Q: The target is a type II toxin-antitoxin system death-on-curing family toxin from Cytophagales.

Target sequence: MITYQEALEIHQTLLEAFGGASGVREEGLLQSALDRPFAGFGESEFYKTPAEKAGAILESVVKNYPFVDGNKRTGYVLMRLLLRQFGADLQATQDEKYDFVISVASGQIAFPKIAAWIQNKLIAKGAR

Starting antibody Fv, with heavy (HC) and light (LC) chains each numbered sequentially: VH: EVKLLESGPGLVQPSQTLSLTCTVSGFSFKSSGFSWVRQPPGKGLEWIAAIYIEGNTEYNSALKSRLSINRDTSKSQVFLKMNSLQTEDTAIYFCTRSSVSTLSFYWGPGTMVTVSS VL: DIQMTQSPPSLSASLGDKVTITCQASQDVELFLAWYQQKPGKAPRQLIRYATVLDLGTPSRFSGSGSGRDFSFSISNVASEDIASYYCLQDWGPPTFGAGTKLEIK

This is the structural model for those sequences.
């Protein structure tokens, strides 16, 4: 699980590298996005696979805009960091990444297609 | 309060199999991956194996043919087996929560394994 | 495998000095690099993650920089409690440590 503090530090690192305004726009939305991948009841999780969990955090960050700026880039990196906790990562070109994130942020693809895209790009971490 | 505690045989003979146990408390065992790291006396750190949240594994390529990492989630334990021990396998063996992408500051104190006739 | 070339293997410093340790990866590891401190007889402690981010409880006189293949770790205002060995670790692929740097105080 990615913690609130880790997400803030990752966001700040990405702003320093790529520019943008600092700050969290809505703290509750950020915490909700970080909690979503592991949401469930008792031992039953709503998002069962790494790809589904990764899709959940990506969708929440890029659609709900918890940060003032850099939500698309931060959402993609947080998704990757979550996958890496499962020993996985993504293999995609820059254009594929861009098109995918835009499609998620705009609502052009529903969650099942988000999870499917991630599953299709999934590799063992360090395999590329 | 998160704690990891390694236990093992201490002294083993060459060609035998090492069995180590890491017992974890103070955190949800299922929400984390784990690694084994070893350190020969007077030498540097060497990562040797990991088990990730889904139970998938990763091994140091030089040692892979001799290693097996497993877990028992009901007991909150992680296990390491190493076959065909040699004197070069003498080291302190540490259990740690895996991944640099998380707060990976939970390490066990280590357990010394001496491989000697 | 990704090799981490760490230098120097040892350092001798006076109290108050600034010291710098480097690690070079054999291939691009992006930001997936950490720095560890190990005091004699103790388990390692992670000081820095994601190449630059200080872990909780790491004094601000410690710093990390770099990305890709070339990374640096610095201690400003070296203190006696900094006597330790220091290791980089990449986790882009299967984790590998640098060979370590032993810091001594004159």
């Amino acid at each position: 699980m990615i913690t609130y503090q880790e997400a803030l530090e990752i966001h700040q690192t990405l702003l320093e590298a790529f520019g943008g305004a600092s700050g969290v726009r809505e703290e509750g939305l950020l915490q909700s996005a970080l909690d979503r991948p592991f949401a469930g009841f008792g031992e039953s999780e709503f998002y069962k696979t790494p790809a589904e969990k990764a899709g959940a955090i990506l969708e929440s960050v890029v659609k709900n805009y918890p940060f003032v700026d850099g939500n698309k880039r931060t959402g993609y990196v947080l998704m990757r960091l979550l996958l890496r906790q499962f020993g996985a990562d993504l293999q995609a070109t820059q254009d594929e990444k861009y098109d995918f994130v835009i499609s998620v942020a705009s609502g052009q693809i529903a969650f099942p297609k988000i999870a499917a895209w991630i599953q299709n790009k999934l590799i063992a971490k360090g395999a590329r | 309060e998160v704690k990891l505690l390694e236990s093992g045989p201490g002294l083993v003979q060459p060609s035998q199999t090492l069995s180590l146990t890491c017992t974890v408390s103070g955190f949800s065992f299922k929400s984390s991956g784990f690694s084994w790291v070893r350190q020969p006396p007077g030498k540097g750190l060497e990562w040797i194996a990991a088990i990730y949240i889904e139970g998938n594994t990763e091994y140091n390529s030089a040692l892979k043919s001799r290693l097996s990492i497993n877990r028992d989630t009901s007991k909150s334990q992680v296990f390491l087996k190493m076959n065909s021990l040699q004197t070069e396998d003498t080291a302190i063996y540490f259990c740690t929560r895996s991944s640099v992408s998380t707060l990976s500051f939970y390490w066990g104190p280590g357990t010394m394994v001496t491989v000697s006739s | 495998d990704i090799q981490m070339t760490q230098s120097p293997p040892s350092l001798s410093a006076s109290l108050g000095d600034k010291v710098t340790i480097t690690c070079q990866a054999s291939q691009d590891v992006e930001l997936f690099l950490a720095w560890y401190q190990q005091k004699p007889g103790k388990a390692p402690r992670q000081l820095i993650r994601y190449a630059t981010v200080l872990d909780l409880g790491t004094p601000s006189r410690f710093s990390g920089s770099g990305s890709g293949r070339d990374f640096s770790f610095s201690i400003s205002n070296v203190a006696s409690e900094d006597i330790a060995s220091y290791y980089c670790l990449q986790d882009w692929g299967p984790p590998t440590f640098g060979a370590g740097t032993k810091l001594e105080i004159k």

A: All structures and outcomes here are computed predictions, with no laboratory measurement behind them.

Q: What does LC V53A do?

A: Predicted affinity rises. Alanine rests against the target's Glu9 as valine does, while LC Leu31 gains contact with target Thr13 and LC Thr52 hydrogen-bonds to target Glu16. The smaller side chain may let these loops settle closer to the helix. This becomes the parent sequence.

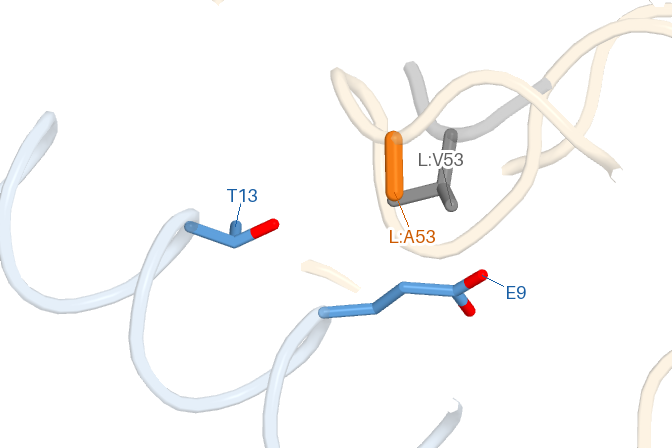
LC V53A near Glu9 and Thr13, with the old side chain gray, the new one orange and target residues blue. The close-ups each come from a single predicted structure, whose polar contacts are dashed; the text counts only contacts that most of the models share.

Q: How does LC P95D fare?

A: It is a predicted loss. Proline only grazes the target's Lys125, and aspartate forms a salt bridge with it, but LC Leu31 and LC Thr52 lose their hold on the helix carrying Thr13 and Glu16. Proline may be shaping the loop in a way that matters more than the added charge pair.

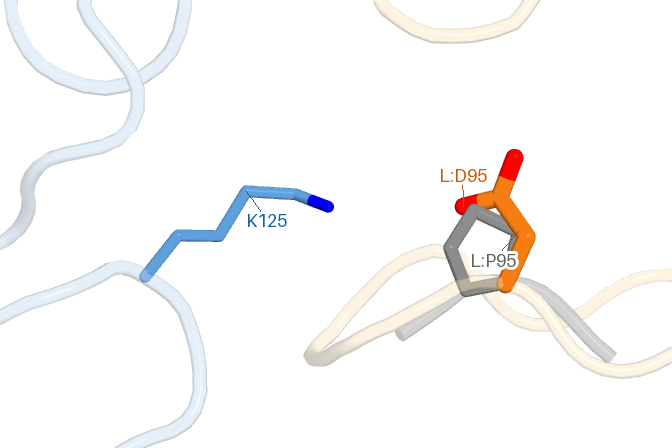
LC P95D beside the target's Lys125.

Q: And HC Y52S with LC T52Y?

A: The calculation strongly disfavors the pair. In the parent sequence, HC Tyr52 lies against the target's Phe86 and Gly87, and LC Thr52 hydrogen-bonds to its Thr13 and Glu16. The variant cannot be placed reliably on the target, so its contacts are unknown and neither substitution can be singled out.

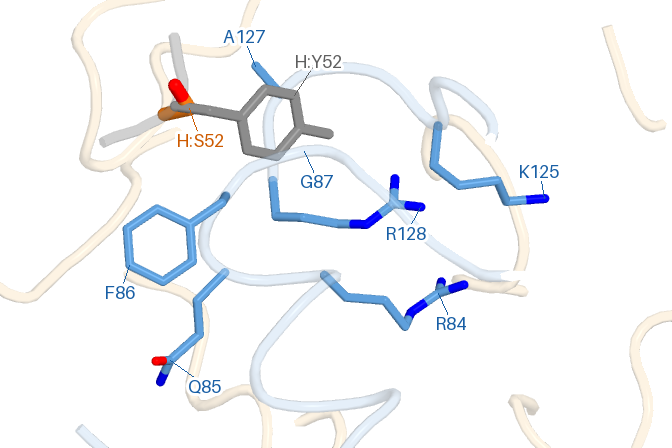
HC Y52S with target residues including Gln85, Phe86 and Gly87.

Q: What about HC Y52L/E58M with LC F32W?

A: This is a poorer predicted binder. Leucine only skims the target's Phe86 and Gly87, and uncharged methionine gives up the salt bridge to its Lys125. Tryptophan retains phenylalanine's contacts with target Leu81 and Arg84 but not Arg80. Any of these changes could contribute.

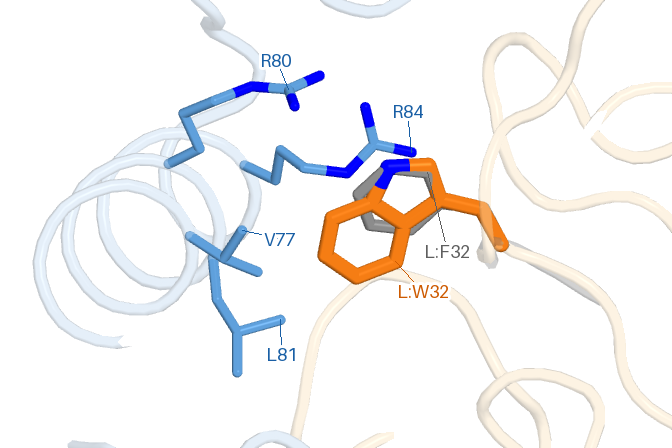
LC F32W near the target's Arg80, Leu81 and Arg84.

Q: What happens with HC Y52K?

A: Predicted affinity falls sharply. Lysine still reaches the target's Gly87, but leaves Phe86 and brings a positive charge close to Lys125. New contacts elsewhere, including a backbone hydrogen bond to target Met1, do not compensate. Together with the serine and leucine variants, this suggests that the site suits a broad, uncharged ring.

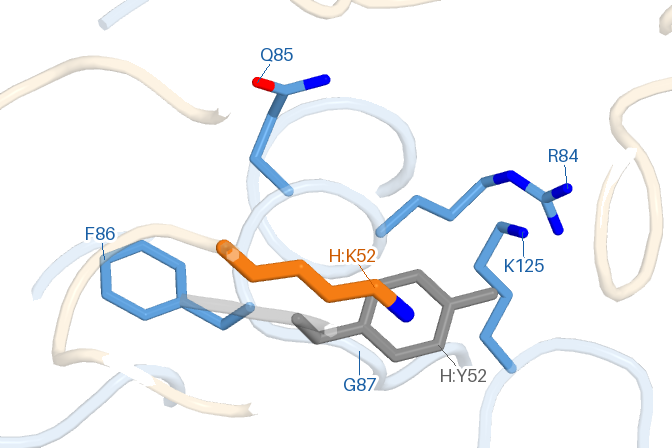
HC Y52K near the target's Phe86, Gly87 and Lys125.

Q: How about HC S99Y with LC F32I?

A: The result is a large predicted loss. Tyrosine reaches the target's Glu6, where serine has no stable contact. Isoleucine, however, meets only Arg84 of the target's Arg80, Leu81 and Arg84 patch, and the contacts of LC Leu31 and LC Thr52 disappear. Losing the flat phenylalanine ring is a plausible cause, though the tyrosine may share responsibility.

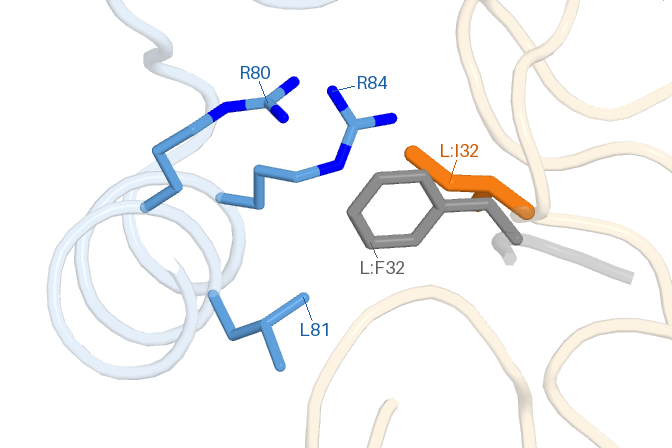
LC F32I facing the target's Arg80, Leu81 and Arg84.

Q: What comes of HC I53V with LC F32R/R49L?

A: It is a much poorer predicted binder. Valine preserves isoleucine's contacts with the target's Gln85 and Phe86 and adds a backbone hydrogen bond to Gln85. The new arginine sits near target Arg80 and Arg84, where like charges should repel. Leucine gives up the salt bridges from LC Arg49 to target Glu6 and Glu9. Both LC substitutions appear to match the local charge poorly.

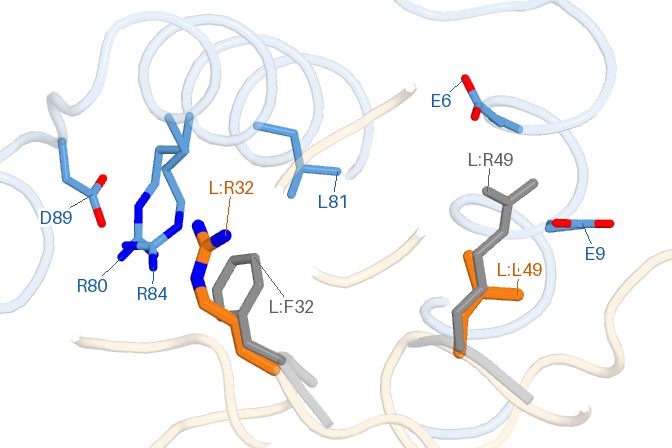
LC F32R/R49L with target residues including Glu6, Glu9, Arg80 and Arg84.

Q: And LC R49L alone?

A: Predicted affinity falls, though less steeply. Both glutamate salt bridges go, and leucine merely brushes the target's Glu9. This framework position seems to need a polar partner for the acidic surface. The deeper drop in the previous trial implies an added cost from one or both of the other substitutions.

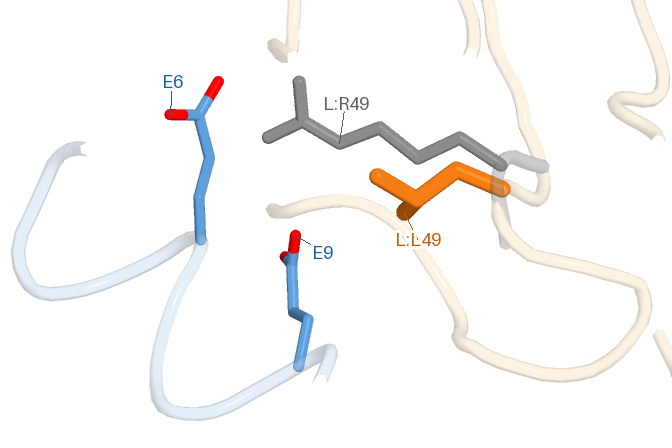
LC R49L opposite the target's Glu6 and Glu9.

Q: What does HC N56V with LC W92Y do?

A: The calculation favors it. Tyrosine keeps the backbone hydrogen bond to the target's Arg84 and trades tryptophan's contact with Gly126 for packing and hydrogen bonding with Arg128. Valine gives up asparagine's hydrogen bond to the target's Phe86 backbone, but nearby HC Tyr52 and HC Ile53 gain contacts with Gln85. LC Pro94 also meets target Gly126. The credit cannot be divided, and both substitutions enter the parent sequence.

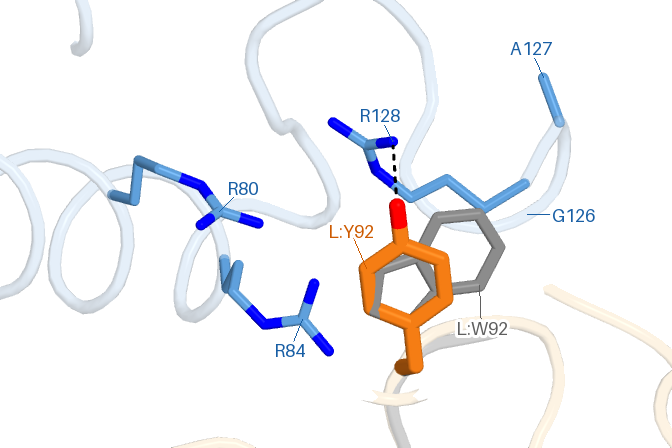
LC W92Y near the target's Arg84, Gly126 and Arg128.

Q: How does HC V100A with LC R49H/Y92L turn out?

A: It is a better predicted binder. Alanine retains valine's contacts with the target's Ile2 and Glu6 and adds a backbone hydrogen bond to Glu6, perhaps because it can approach more closely. Histidine replaces the salt bridge to target Glu9 with a hydrogen bond, staying polar where the earlier leucine does not.

At LC position 92, leucine loses tyrosine's hydrogen bond to target Arg128 but still lies against it, and the backbone bond to Arg84 survives. LC Glu30 gains a salt bridge to Arg128, and LC Tyr50 meets target Thr13 and Leu14. All three substitutions are carried forward, with their separate effects unresolved.

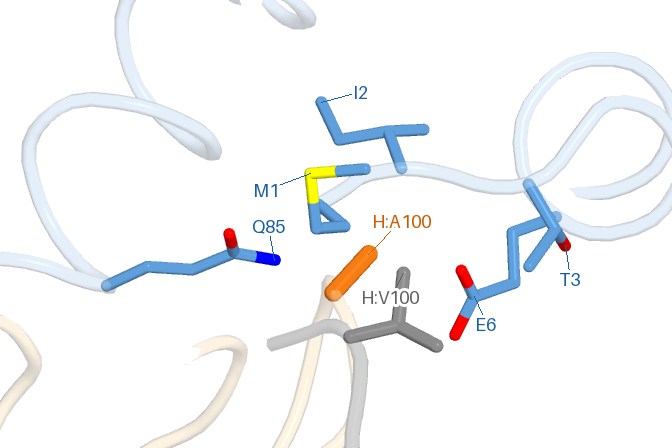
HC V100A near the target's Ile2, Thr3 and Glu6.

Q: What about HC L103I?

A: Predicted affinity is essentially unchanged. Leucine has only a marginal contact with the target's Lys125, and isoleucine has no lasting one, so this side chain probably contributes little directly. A new salt bridge between LC Asp91 and target Arg84 brings no clear advantage. The parent sequence keeps leucine.

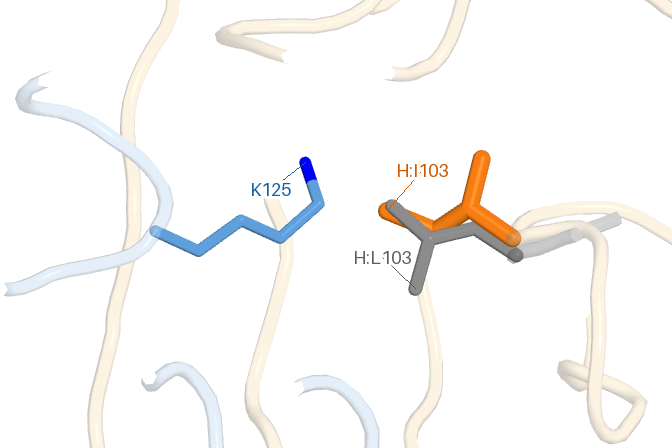
HC L103I with the target's Lys125.

Q: And LC G93S?

A: The calculation disfavors it. Glycine's backbone hydrogen-bonds to the target's Lys125, whereas serine loses that bond and makes only glancing contact with Lys125 and Arg128. Neighboring LC Pro94 also leaves target Gly126. The loop may rely on glycine's small size or its unusual backbone freedom.

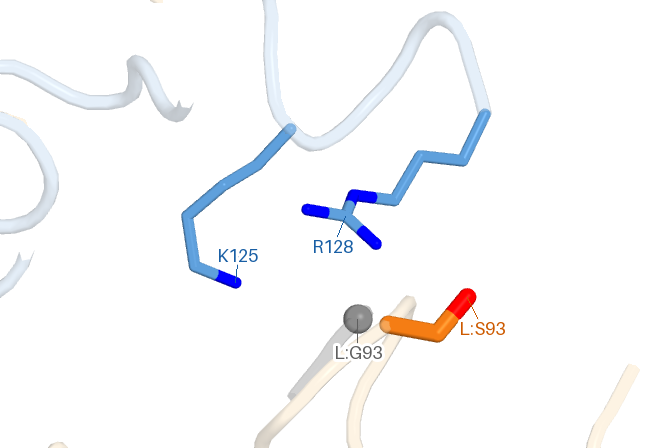
LC G93S near the target's Lys125 and Arg128.

Q: What follows from HC I53H/V56W with LC G93D?

A: Predicted affinity drops steeply, despite new contacts. Tryptophan spreads across the target's Gly87, Ala88, Ile123 and Ala124, far beyond valine's reach, and aspartate forms a salt bridge with its Arg128. However, glycine's backbone bond to Lys125 disappears, and histidine keeps target Phe86 but loses Gln85. HC Ala100 also loses its contact with target Ile2 and its bond to Glu6. The additions may come at the expense of the overall fit.

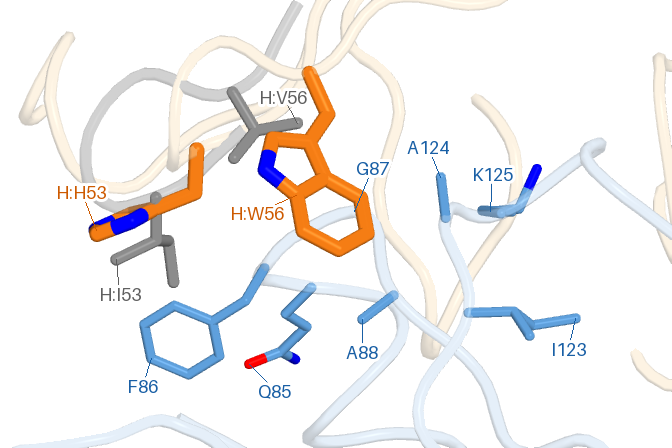
HC I53H/V56W with target residues including Gln85, Phe86, Gly87 and Ile123.

Q: How does LC G93L fare?

A: It is a large predicted loss. The backbone bond to the target's Lys125 gives way to a faint touch. HC Tyr52 leaves target Gln85, and HC Ala100 again loses Ile2 and its bond to Glu6. Serine, aspartate and leucine variants all lack the Lys125 bond, which suggests that a side chain here disturbs the loop's seating.

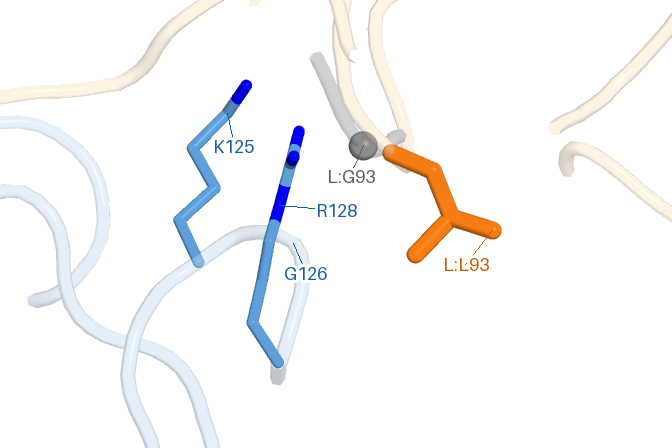
LC G93L near the target's Lys125, Gly126 and Arg128.

Q: What does LC L31G do?

A: Predicted affinity falls. Leucine rests on the target's Thr13, while glycine makes no persistent contact, and LC Thr52 loses its hydrogen bond to target Glu16. The leucine probably helps steady the light chain against this helix.

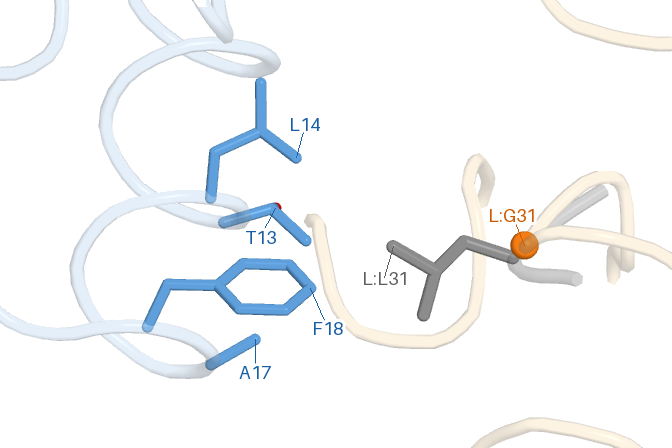
LC L31G near the target's Thr13, Leu14, Ala17 and Phe18.

Q: And HC E54F/A100L with LC A53N?

A: This is a poorer predicted binder. Phenylalanine keeps glutamate's contact with the target's Phe86 and adds Pro50. Asparagine meets target Glu9 and hydrogen-bonds to Thr13, both of which alanine only grazes, but LC Thr52 loses its own bond to Thr13. Leucine loses all of alanine's contacts with target Ile2 and Glu6. It may be too bulky there, although this trial does not isolate it.

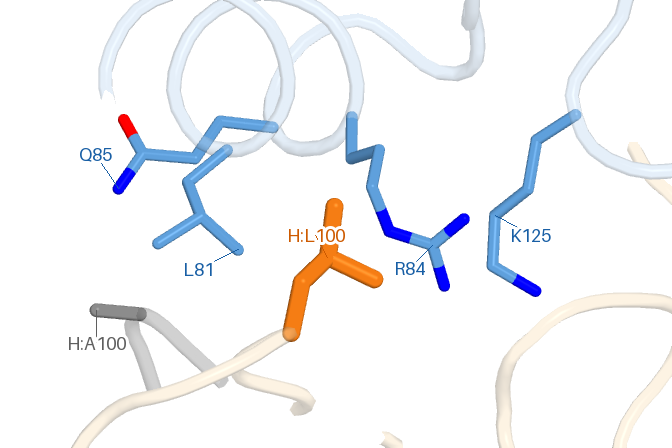
HC A100L, with the old binder laid onto the new pose, and the target's Leu81, Arg84, Gln85 and Lys125.

Q: Which design comes out best overall?

A: The one carrying HC N56V/V100A and LC R49H/V53A/W92L. Its predicted affinity is far above the starting design's, and its interface is modelled with confidence.

Its sequence: VH: EVKLLESGPGLVQPSQTLSLTCTVSGFSFKSSGFSWVRQPPGKGLEWIAAIYIEGVTEYNSALKSRLSINRDTSKSQVFLKMNSLQTEDTAIYFCTRSSASTLSFYWGPGTMVTVSS VL: DIQMTQSPPSLSASLGDKVTITCQASQDVELFLAWYQQKPGKAPRQLIHYATALDLGTPSRFSGSGSGRDFSFSISNVASEDIASYYCLQDLGPPTFGAGTKLEIK

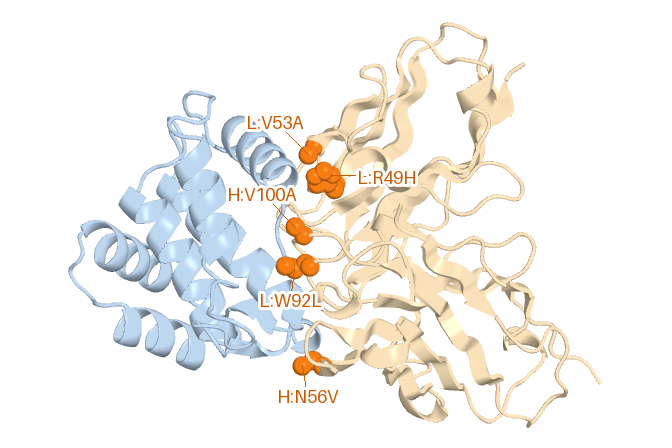
The final complex, with the target pale blue, the binder pale orange and side chains that differ from the start as orange spheres.

Q: What does this target want from a binder?

A: Along the target's Glu6 to Glu16 helix, the predictions favor a polar partner for Glu9 at LC 49, packing from LC Leu31 and LC Tyr50, and hydrogen bonds from LC Thr52. Small residues fit at LC 53 and HC 100, though only the former is tested alone.

Around the target's Arg80 to Gly87, they favor aromatic rings at LC Phe32 and HC Tyr52, with HC Ile53 against Gln85 and Phe86. The target's basic Arg80, Lys125 and Arg128 pair with acidic LC Glu30, LC Asp91 and HC Glu58. The backbone of LC 91 to 93 holds target Arg84 and Lys125, with glycine preferred at 93 and proline at 95.

The predictions argue against positive charge beside those basic residues, leucine facing the glutamates from LC 49, and any tested replacement of LC Gly93. An added salt bridge or a bulkier side chain tends not to pay when established contacts are lost with it.